# Fitting an antibody to an acidic site on a DUF7716 protein

The site on this DUF7716 domain-containing protein from Burkholderiales posed an awkward chemical problem. An acidic loop lay near a short helix bearing asparagines, with only modest hydrophobic patches around them. A binder had to replace the water around carboxylates, amides and exposed backbone while finding enough surface to pack against.

The target sequence was: MNSLTVNSYYKIDDLIEIVKNKEDRDSIYMVYVPDGTDDLSVGMQVYVGDVPDFDEDDNEVFPDFVGNNGLEVGYRRDQFQDVIDLAYRQKPTVSIDEVVECLNHYAEYDDFLDLS

The starting antibody Fv was: VH: QVQLLESGGKLVKPGGSLRLSCAASGFTFDDYLMIWIRQAPGKGLEWISYITNEGNLTIYADSLMGRFTISRDNAKNSLYLQMNSLRTEDTAVYYCARGDYVTLPNGRLLYLLEHWGQGTLVTVSS VL: DIVMTQSPLSLPVTPGEPASISCRSSQSLLRSDGYTYLEWYLQKPGQSPQLLIYLVSNRASGVPDRFSGSGSGTDFTLKISRVEAEDAGVYYCMQSRKLPRTFGGGTKVEIK

Here is the predicted structure of the unmutated complex.
């Protein structure tokens, strides 16, 4: 069951719920944030958009929409899914605030936050 | 040719409200993010806010404390800044700007402020 | 917010002579991608600001090669090799590393 619409803005809370419920698995996407975003916060909007194309030299070619709107890569799909899945595996009652903390930890340290 | 023209600046008493407009021409307005920047008399530049091409996402400088609202009407090629609870420190020339981007060698996109309007003066004084 | 500090506040220059403007940031403008997010703007008298330099050292389109930028981390310099009359105005550095983007206080270049 797929409830994710690519090329749409999502409140991060709602997006986390979709990913938690695995309702995004038939979609190919990237999570974009405003350029210069340091940390995600609960209630913040992010853009779920198309992945870049690659040219013959393996250079990424991002959609014009991303550049035209001052967006940057926040999370690649598999990273986003892995952080969220691991957070709920560690603590099934984890709050949205704690999941956002896990996402921010991953973005800063390239490592998963231990919730124990 | 890209043209941006701000209007609506005037003398307003503290606590008052004012709406600024920025009329755009010479490009496809609804393809671009838009930005407001201000400059107090004899002072430096201050980034205020931006709005995405369809208005779905807005970002504000913390110093505004929720008093200003950026919006756009793409059918009218117009950008707006609604300013409420005005204070004397809001006295400034207000510029609108169009975000343009460069592609870095690693594929990252960086928006730049290459096209600015002429500015409109807001004076907040009793 | 990242605080940007410029010096000097005012710089009188004789035409044909070099000029140098300093900018410092309260935190590093380097990102993990290896780029440093520092821009320079010029506001000529009675005009809107114009972009001169992005990412420390890249000249914007139409900017003469007498303008050059350098620096790293938190310390940056804009140099004008031979100042011309049209270079008069206020120069601002700006960081694009973090939101909100923030400007330095400006350096007024005056032609003697």
């Amino acid at each position: 069951m797929n409830s994710l619409t690519v090329n749409s803005y999502y409140k991060i809370d709602d997006l986390i719920e979709i990913v938690k419920n695995k309702e995004d698995r038939d979609s190919i996407y990237m999570v974009y944030v405003p350029d210069g975003t340091d940390d995600l916060s609960v209630g913040m909007q992010v853009y779920v958009g198309d992945v870049p194309d690659f040219d013959e030299d393996d250079n990424e070619v991002f959609p014009d929409f991303v550049g035209n709107n001052g967006l940057e890569v926040g999370y690649r799909r598999d990273q986003f899914q892995d952080v969220i899945d691991l957070a709920y595996r560690q603590k099934p009652t984890v709050s949205i605030d704690e999941v956002v903390e896990c996402l921010n930890h991953y973005a800063e340290y390239d490592d998963f936050l231990d919730l124990s | 040719q890209v043209q941006l023209l701000e209007s609506g600046g005037k003398l307003v008493k503290p606590g008052g409200s004012l709406r600024l407009s920025c009329a755009a021409s010479g490009f496809t307005f609804d393809d671009y993010l838009m930005i407001w920047i201000r400059q107090a008399p004899g002072k430096g530049l201050e980034w205020i806010s931006y709005i995405t091409n369809e208005g779905n996402l807005t970002i504000y400088a913390d110093s505004l404390m929720g008093r200003f609202t950026i919006s756009r009407d793409n059918a009218k090629n117009s950008l707006y800044l609604q300013m409420n609870s005005l204070r004397t420190e809001d006295t400034a020339v207000y510029y609108c700007a169009r975000g343009d981007y460069v592609t870095l060698p690693n594929g990252r996109l960086l928006y730049l402020l290459e096209h600015w309007g002429q500015g409109t003066l807001v004076t907040v004084s009793s | 917010d990242i605080v940007m500090t410029q010096s000097p506040l005012s710089l009188p220059v004789t035409p044909g002579e070099p000029a140098s403007i300093s900018c410092r940031s309260s935190q590093s403008l380097l990102r993990s991608d290896g780029y440093t997010y520092l821009e320079w703007y010029l506001q000529k008298p009675g005009q809107s600001p114009q972009l001169l330099i992005y990412l420390v050292s890249n000249r914007a389109s139409g900017v003469p090669d007498r303008f050059s930028g350098s620096g790293s981390g938190t310390d940056f310099t804009l140099k004008i090799s031979r100042v011309e009359a049209e270079d008069a105005g206020v120069y601002y550095c700006m960081q694009s590393r973090k939101l909100p983007r923030t400007f330095g206080g400006g350096t007024k270049v005056e032609i003697k």

Binder residues are marked HC or LC for the heavy or light chain and numbered sequentially along each; unmarked residues belong to the target. The structures and binding effects described here, however plausible, were predicted rather than measured.

At the outset, HC loops H1 and H3 met the helix from Val66 to Asn69, while H2 covered Asn69, Tyr9, Pro34 and Gln45. Basic residues from both chains paired with Asp35, Asp38 and Glu72. Each candidate was built from, and compared with, the incumbent, the best design up to that point.

## HC D31E and Y32E

This pair was predicted to be severely damaging. HC Asp31 and HC Tyr32, both in H1, had only grazed Asn68, and the candidate could not be placed reliably. Trading an aromatic ring for extra negative charge may have suited this acidic target poorly.

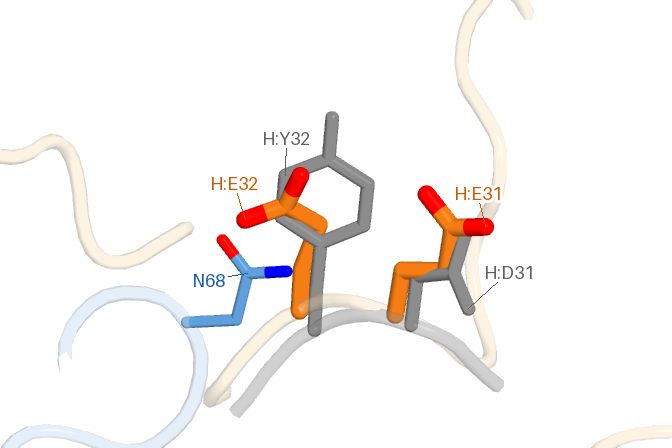
HC D31E and Y32E are shown near Asn68, with old side chains gray, new ones orange and target residues blue. Dashes in these pictures mark polar contacts in a single prediction; the text goes by what most predictions agree on, which may be fewer bonds.

## HC T52D and Y101H

These mutations, too, were predicted to be highly damaging. HC Thr52 in H2 had rested against Asn69, while HC Tyr101 in H3 hydrogen-bonded to Asp64 and covered Gly67 and Asn68. No dependable arrangement emerged. Aspartate may have been costly to bury, and histidine lacks tyrosine's reach.

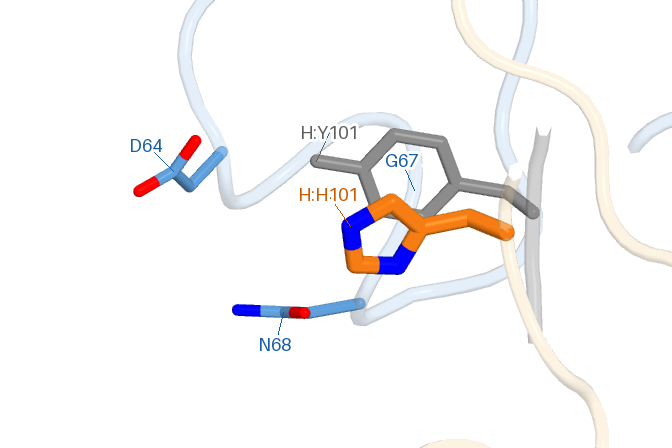
HC Y101H is shown with Asp64, Gly67 and Asn68.

## HC L57V and G107L

The predicted effect was strongly damaging. HC Leu57 in H2 had spanned Tyr9, Pro34 and Gln45, and HC Gly107 in H3 had brushed Glu60 and Phe62. The new geometry was uncertain, but valine may have fallen short of its patch, or leucine may have strained a loop that needed glycine.

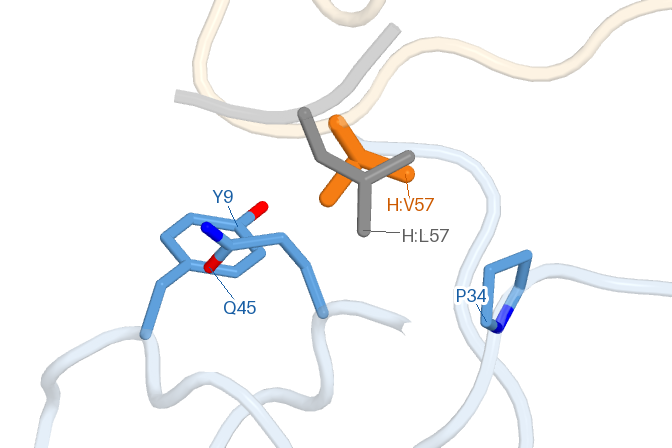
HC L57V is shown beside Tyr9, Pro34 and Gln45.

## HC D31L and L57T

This combination was predicted to be very damaging as well. It replaced HC Asp31, marginal to Asn68, with a hydrophobe and offered the Tyr9 and Pro34 patch a smaller, polar residue. Lost packing was a reasonable suspicion, though there was no trustworthy complex to check it against.

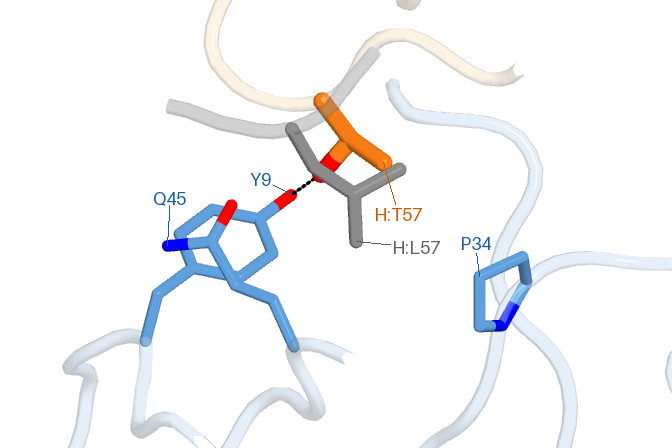
HC L57T appears with Tyr9, Pro34 and Gln45.

## HC L109N and LC R97N

The candidate was predicted to be damaging, though less drastically. HC Leu109 in H3 had touched Val66 and Gly67; asparagine stayed against Gly67 and bonded to its backbone but gave up Val66. In L3, LC Asn97 skimmed Gly36 just as arginine had.

Elsewhere, HC Leu33 lost its hold on Asn68 and Asn69, and LC Arg101 lost its salt bridge to Asp35. The new hydrogen bond apparently could not repay those losses.

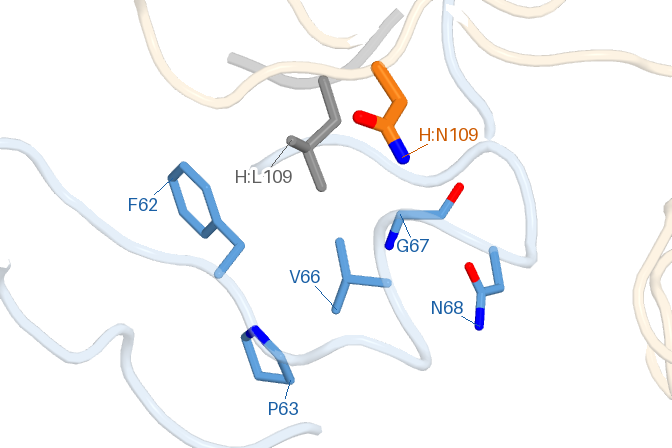
HC L109N is shown among Phe62, Val66, Gly67 and Asn68.

## HC L33M and L110D

Together these were predicted to be severely damaging. HC Leu33 in H1 had made a backbone hydrogen bond with Asn68 and leaned on Asn69, while HC Leu110 in H3 lay at the fringe of Asp35. The candidate's placement was unresolved, although repulsion between the new aspartate and Asp35 was a plausible contributor.

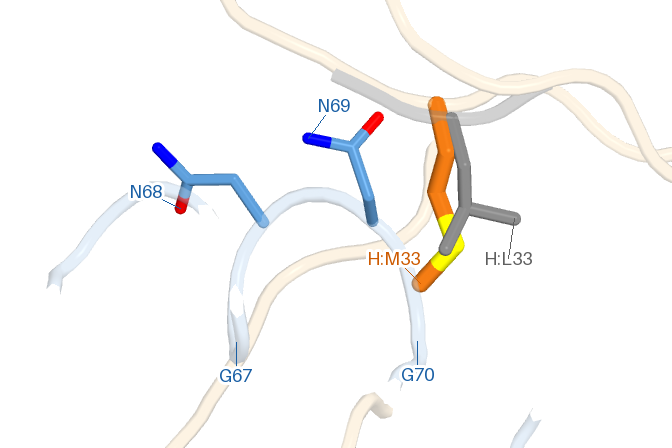
HC L33M is shown with Gly67, Asn68, Asn69 and Gly70.

## HC L33T and N56E

This pair was predicted to be advantageous, and the candidate became the incumbent. HC Thr33 preserved the backbone bond to Asn68 and the packing against Asn69. In H2, HC Glu56 stayed on Tyr9 but lacked the earlier backbone bond to Gln45.

The new contacts lay in H3, where HC Tyr111 settled against Gly67 and hydrogen-bonded to the backbone of Val66 and Leu71. Meanwhile HC Tyr101 stopped packing against Asn68, and HC Leu109 left Gly67. A better seating of H3 on the helix may explain the gain, but neither mutation could be credited alone.

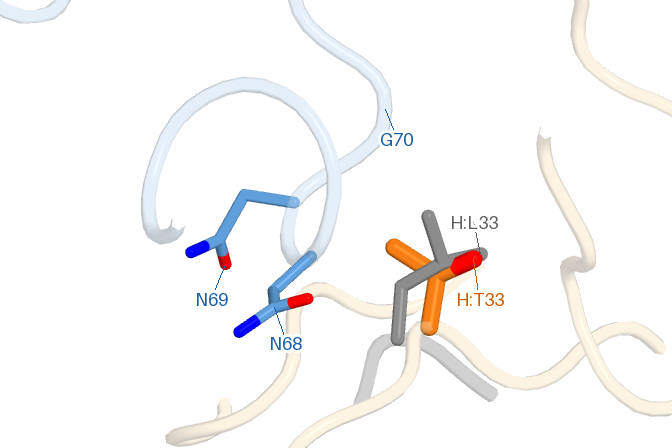
HC L33T appears beside Asn68, Asn69 and Gly70.

## HC Y50H and L57I

Against the new incumbent, these were predicted to be highly damaging. HC Tyr50 in H2 had hydrogen-bonded to the backbone of Asn69, whereas the shorter histidine found no lasting partner. HC Ile57 kept Tyr9 and Pro34 but missed Gln45. Packing also disappeared between HC Thr33 and Asn69 and between LC Leu99 and Pro34, suggesting a wider loosening.

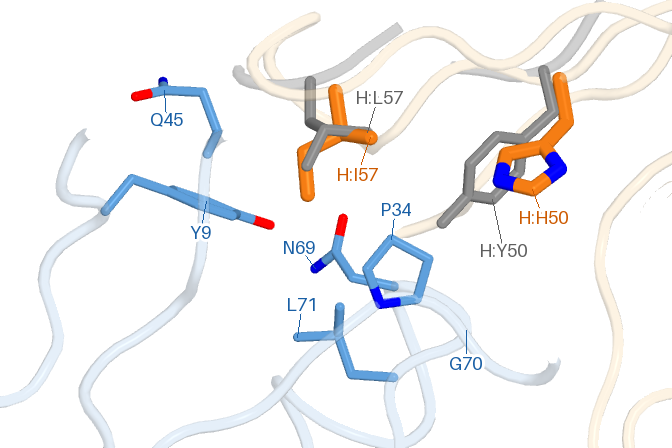
HC Y50H and L57I are shown with Tyr9, Pro34, Gln45 and Asn69.

## LC S96D and L99A

These L3 mutations were predicted to be strongly damaging. LC Ser96 had just reached Asp35, so aspartate there put like charges close together. LC Ala99 retained leucine's backbone bond and contact with Gly36 but no longer covered Pro34 or Asp35. LC Arg101 also lost a hydrogen bond to the Asp35 backbone. Repulsion and thinner packing could both have contributed.

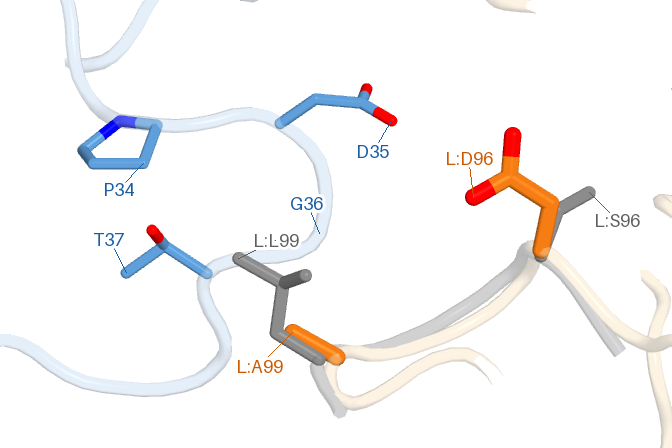
LC S96D and L99A appear with Pro34, Asp35, Gly36 and Thr37.

## HC T52A and L57K

The prediction here was again severely damaging. Alanine trimmed the side chain that had met Asn69, and lysine brought charge to the position covering Tyr9, Pro34 and Gln45. No reliable complex resulted, but even an acidic target might resist a cation over a largely nonpolar patch.

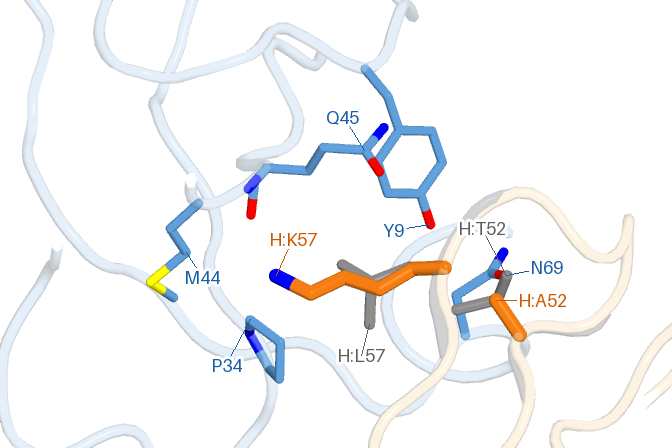
HC T52A and L57K, overlaid on the earlier design's pose, are shown with Tyr9, Pro34, Gln45 and Asn69.

## HC E54T and Y101F

This candidate was predicted to be very damaging. HC Glu54 in H2 had no consistent contact, and threonine only brushed Tyr9 and Asn69. In the incumbent, HC Tyr101 hydrogen-bonded to Asn68; phenylalanine kept the Gly67 packing without that bond, and LC Leu99 slipped off Pro34. The missing hydroxyl was a possible cause, but it was not tested alone.

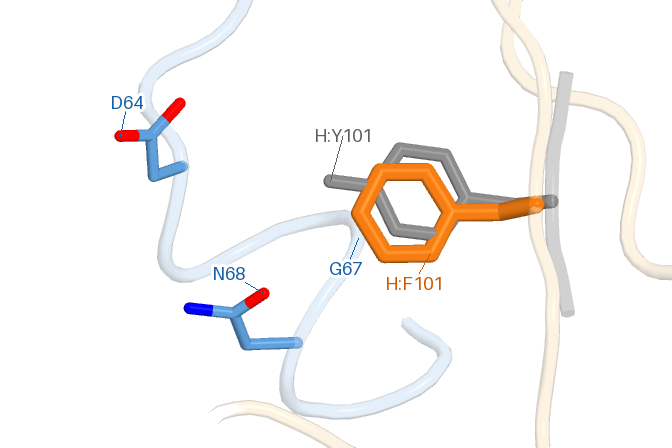
HC Y101F is shown near Asp64, Gly67 and Asn68.

## HC E56K and LC R31A

A heavily damaging effect was predicted for this pair. HC Glu56 had rested on Tyr9, and LC Arg31 in L1 had formed salt bridges with Asp35 and Glu72. The candidate had no clear binding geometry. Alanine cannot pair with carboxylates, which offered the simplest explanation, though the HC charge reversal may also have mattered.

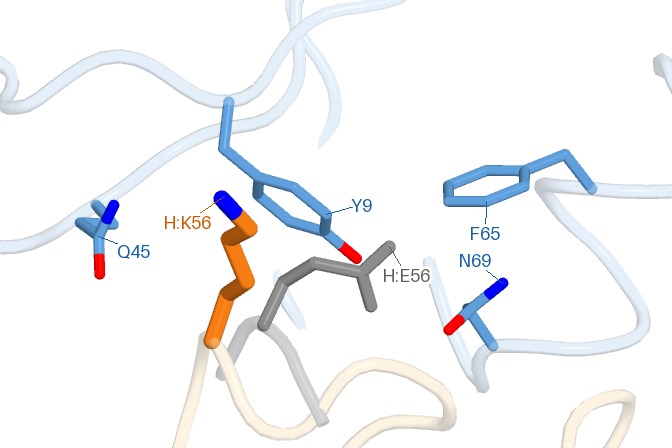
HC E56K appears with Tyr9, Gln45, Phe65 and Asn69.

## HC T52M and LC S96D

These were likewise predicted to be severely damaging, and the complex could not be modelled with confidence. Methionine may have crowded Asn69 where threonine had fitted, while LC Asp96 again introduced negative charge at a position bordering Asp35.

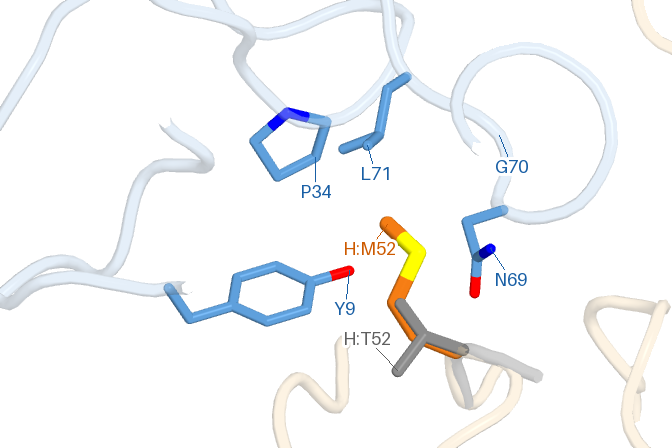
HC T52M is shown among Tyr9, Pro34, Asn69 and Gly70.

## HC Y50S and G107E

The combination was predicted to be highly damaging. HC Ser50 lost tyrosine's bond to the Asn69 backbone. HC Glu107 packed against Asn59 and Glu60, where glycine had only skimmed the surface, but carried its charge close to Asp55. HC Thr33 gained a bond to the Asn68 backbone yet left Asn69, and LC Leu99 left Pro34.

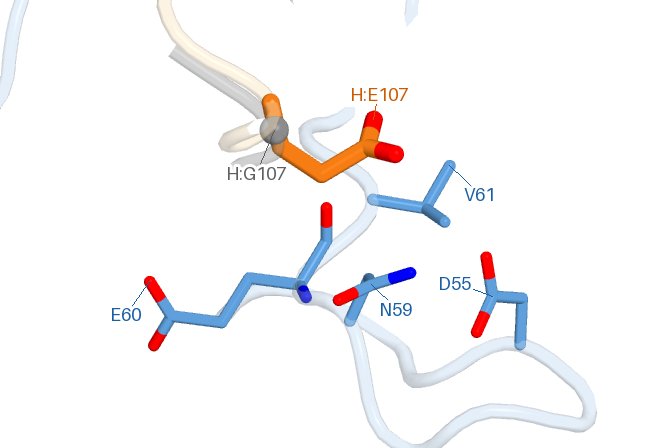
HC G107E is shown with Asp55, Asn59, Glu60 and Val61.

## HC D31M and Y50L

Once more the predicted outcome was strongly damaging. HC Met31 remained as marginal to Asn68 as aspartate had been, and HC Leu50 could not bond to Asn69. HC Thr33 lost Asn69, while LC Leu99 lost packing against Pro34 and Gly36. Similar losses accompanied every replacement of HC Tyr50, suggesting that it braced the surrounding interface.

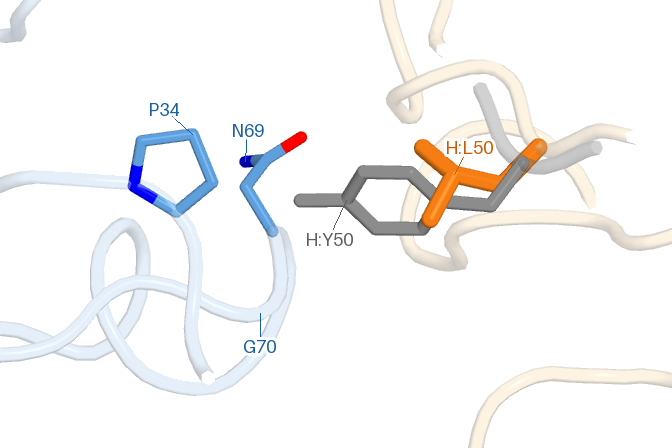
HC Y50L appears beside Pro34, Asn69 and Gly70.

## HC N53T and N106G

These mutations were predicted to be advantageous and were carried forward. In H2, HC Thr53 maintained asparagine's backbone and side-chain hydrogen bonding to Asn69 and added packing against Asn68 and Asn69, as its compact, branched shape might allow. In H3, HC Gly106 edged toward Asn59 and Glu60, where asparagine had made no stable contact.

HC Tyr50 also met Pro34, HC Leu109 met Phe62, and HC Glu56 recovered the backbone bond to Gln45. Either mutation could have encouraged this closer fit.

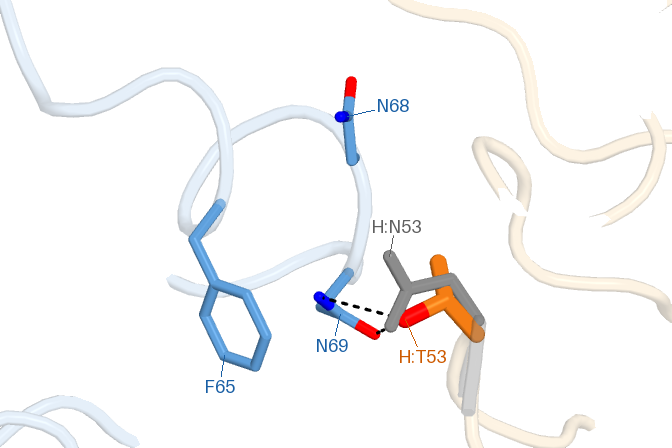
HC N53T is shown with Phe65, Asn68 and Asn69.

## HC D31E and T33F

An advantageous effect was predicted, making this candidate the incumbent. HC Glu31 still only grazed Asn68. HC Phe33 kept the backbone bond to Asn68 and extended the packing from Asn69 to Asn68 and Gly70, plausibly because a flat ring lies well over amides and glycine. HC Gly106 gained a backbone bond with Glu60, although HC Tyr101 lost its bond to Asn68 and HC Leu109 left Phe62.

The contacts pointed toward phenylalanine without isolating it. They also left open what HC D31E contributed, though its presence here made HC Y32E the likelier problem in the first candidate.

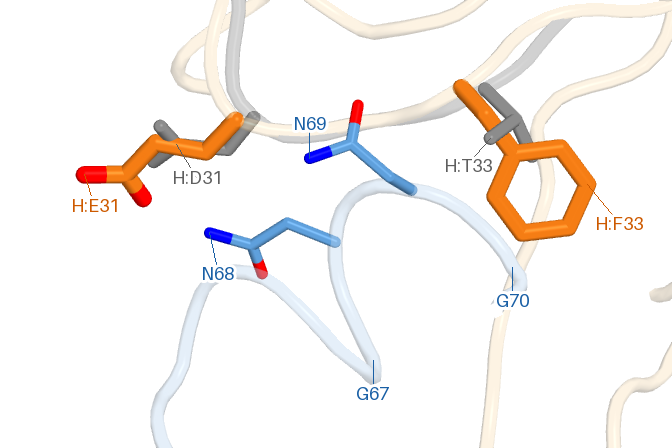
HC D31E and T33F appear with Gly67, Asn68, Asn69 and Gly70.

## HC D31E, L33F, N53T, N56E and N106G together

That last incumbent was the best overall, and its accumulated mutations were predicted to be strongly advantageous relative to the start, with a confidently modelled interface.

Its sequence was: VH: QVQLLESGGKLVKPGGSLRLSCAASGFTFDEYFMIWIRQAPGKGLEWISYITTEGELTIYADSLMGRFTISRDNAKNSLYLQMNSLRTEDTAVYYCARGDYVTLPGGRLLYLLEHWGQGTLVTVSS VL: DIVMTQSPLSLPVTPGEPASISCRSSQSLLRSDGYTYLEWYLQKPGQSPQLLIYLVSNRASGVPDRFSGSGSGTDFTLKISRVEAEDAGVYYCMQSRKLPRTFGGGTKVEIK

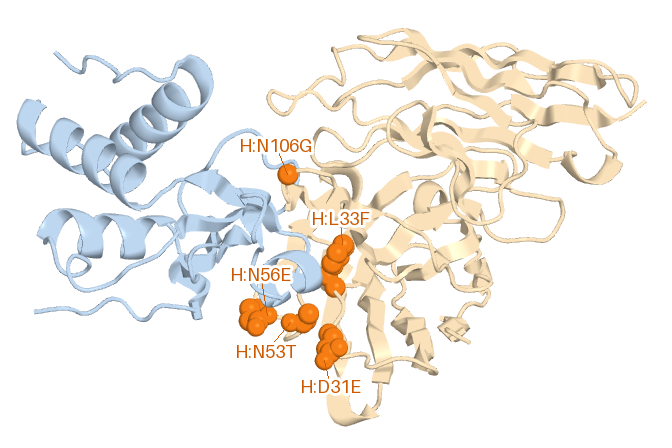
The whole final complex is shown with the target pale blue, the binder pale orange and side chains that differ from the start as orange spheres.

## What this target wants from a binder

The predictions favored positive charge placed directly at the carboxylates: HC Arg108 and LC Arg31 at Asp35 and Glu72, LC Arg101 at Asp35, and LC Lys98 at Asp38. Along the helix they favored an aromatic ring at HC 33, compact threonines at HC 52 and 53, and tyrosines at HC 50 and 111 to reach exposed backbone, with HC Tyr101 covering Gly67. Leucine suited HC 57 and LC 99 around Pro34, and HC 109 against Val66. Glycines at HC 106 and 107 appeared to let H3 approach Asn59 and Glu60.

The predictions disfavored candidates that added acids near Asp35 or Asp55, removed LC Arg31, shortened the packing leucines, or replaced HC Tyr50, HC Thr52, HC Leu57 or HC Tyr101. Because mutations always came in pairs, each preference at a single position remained an inference.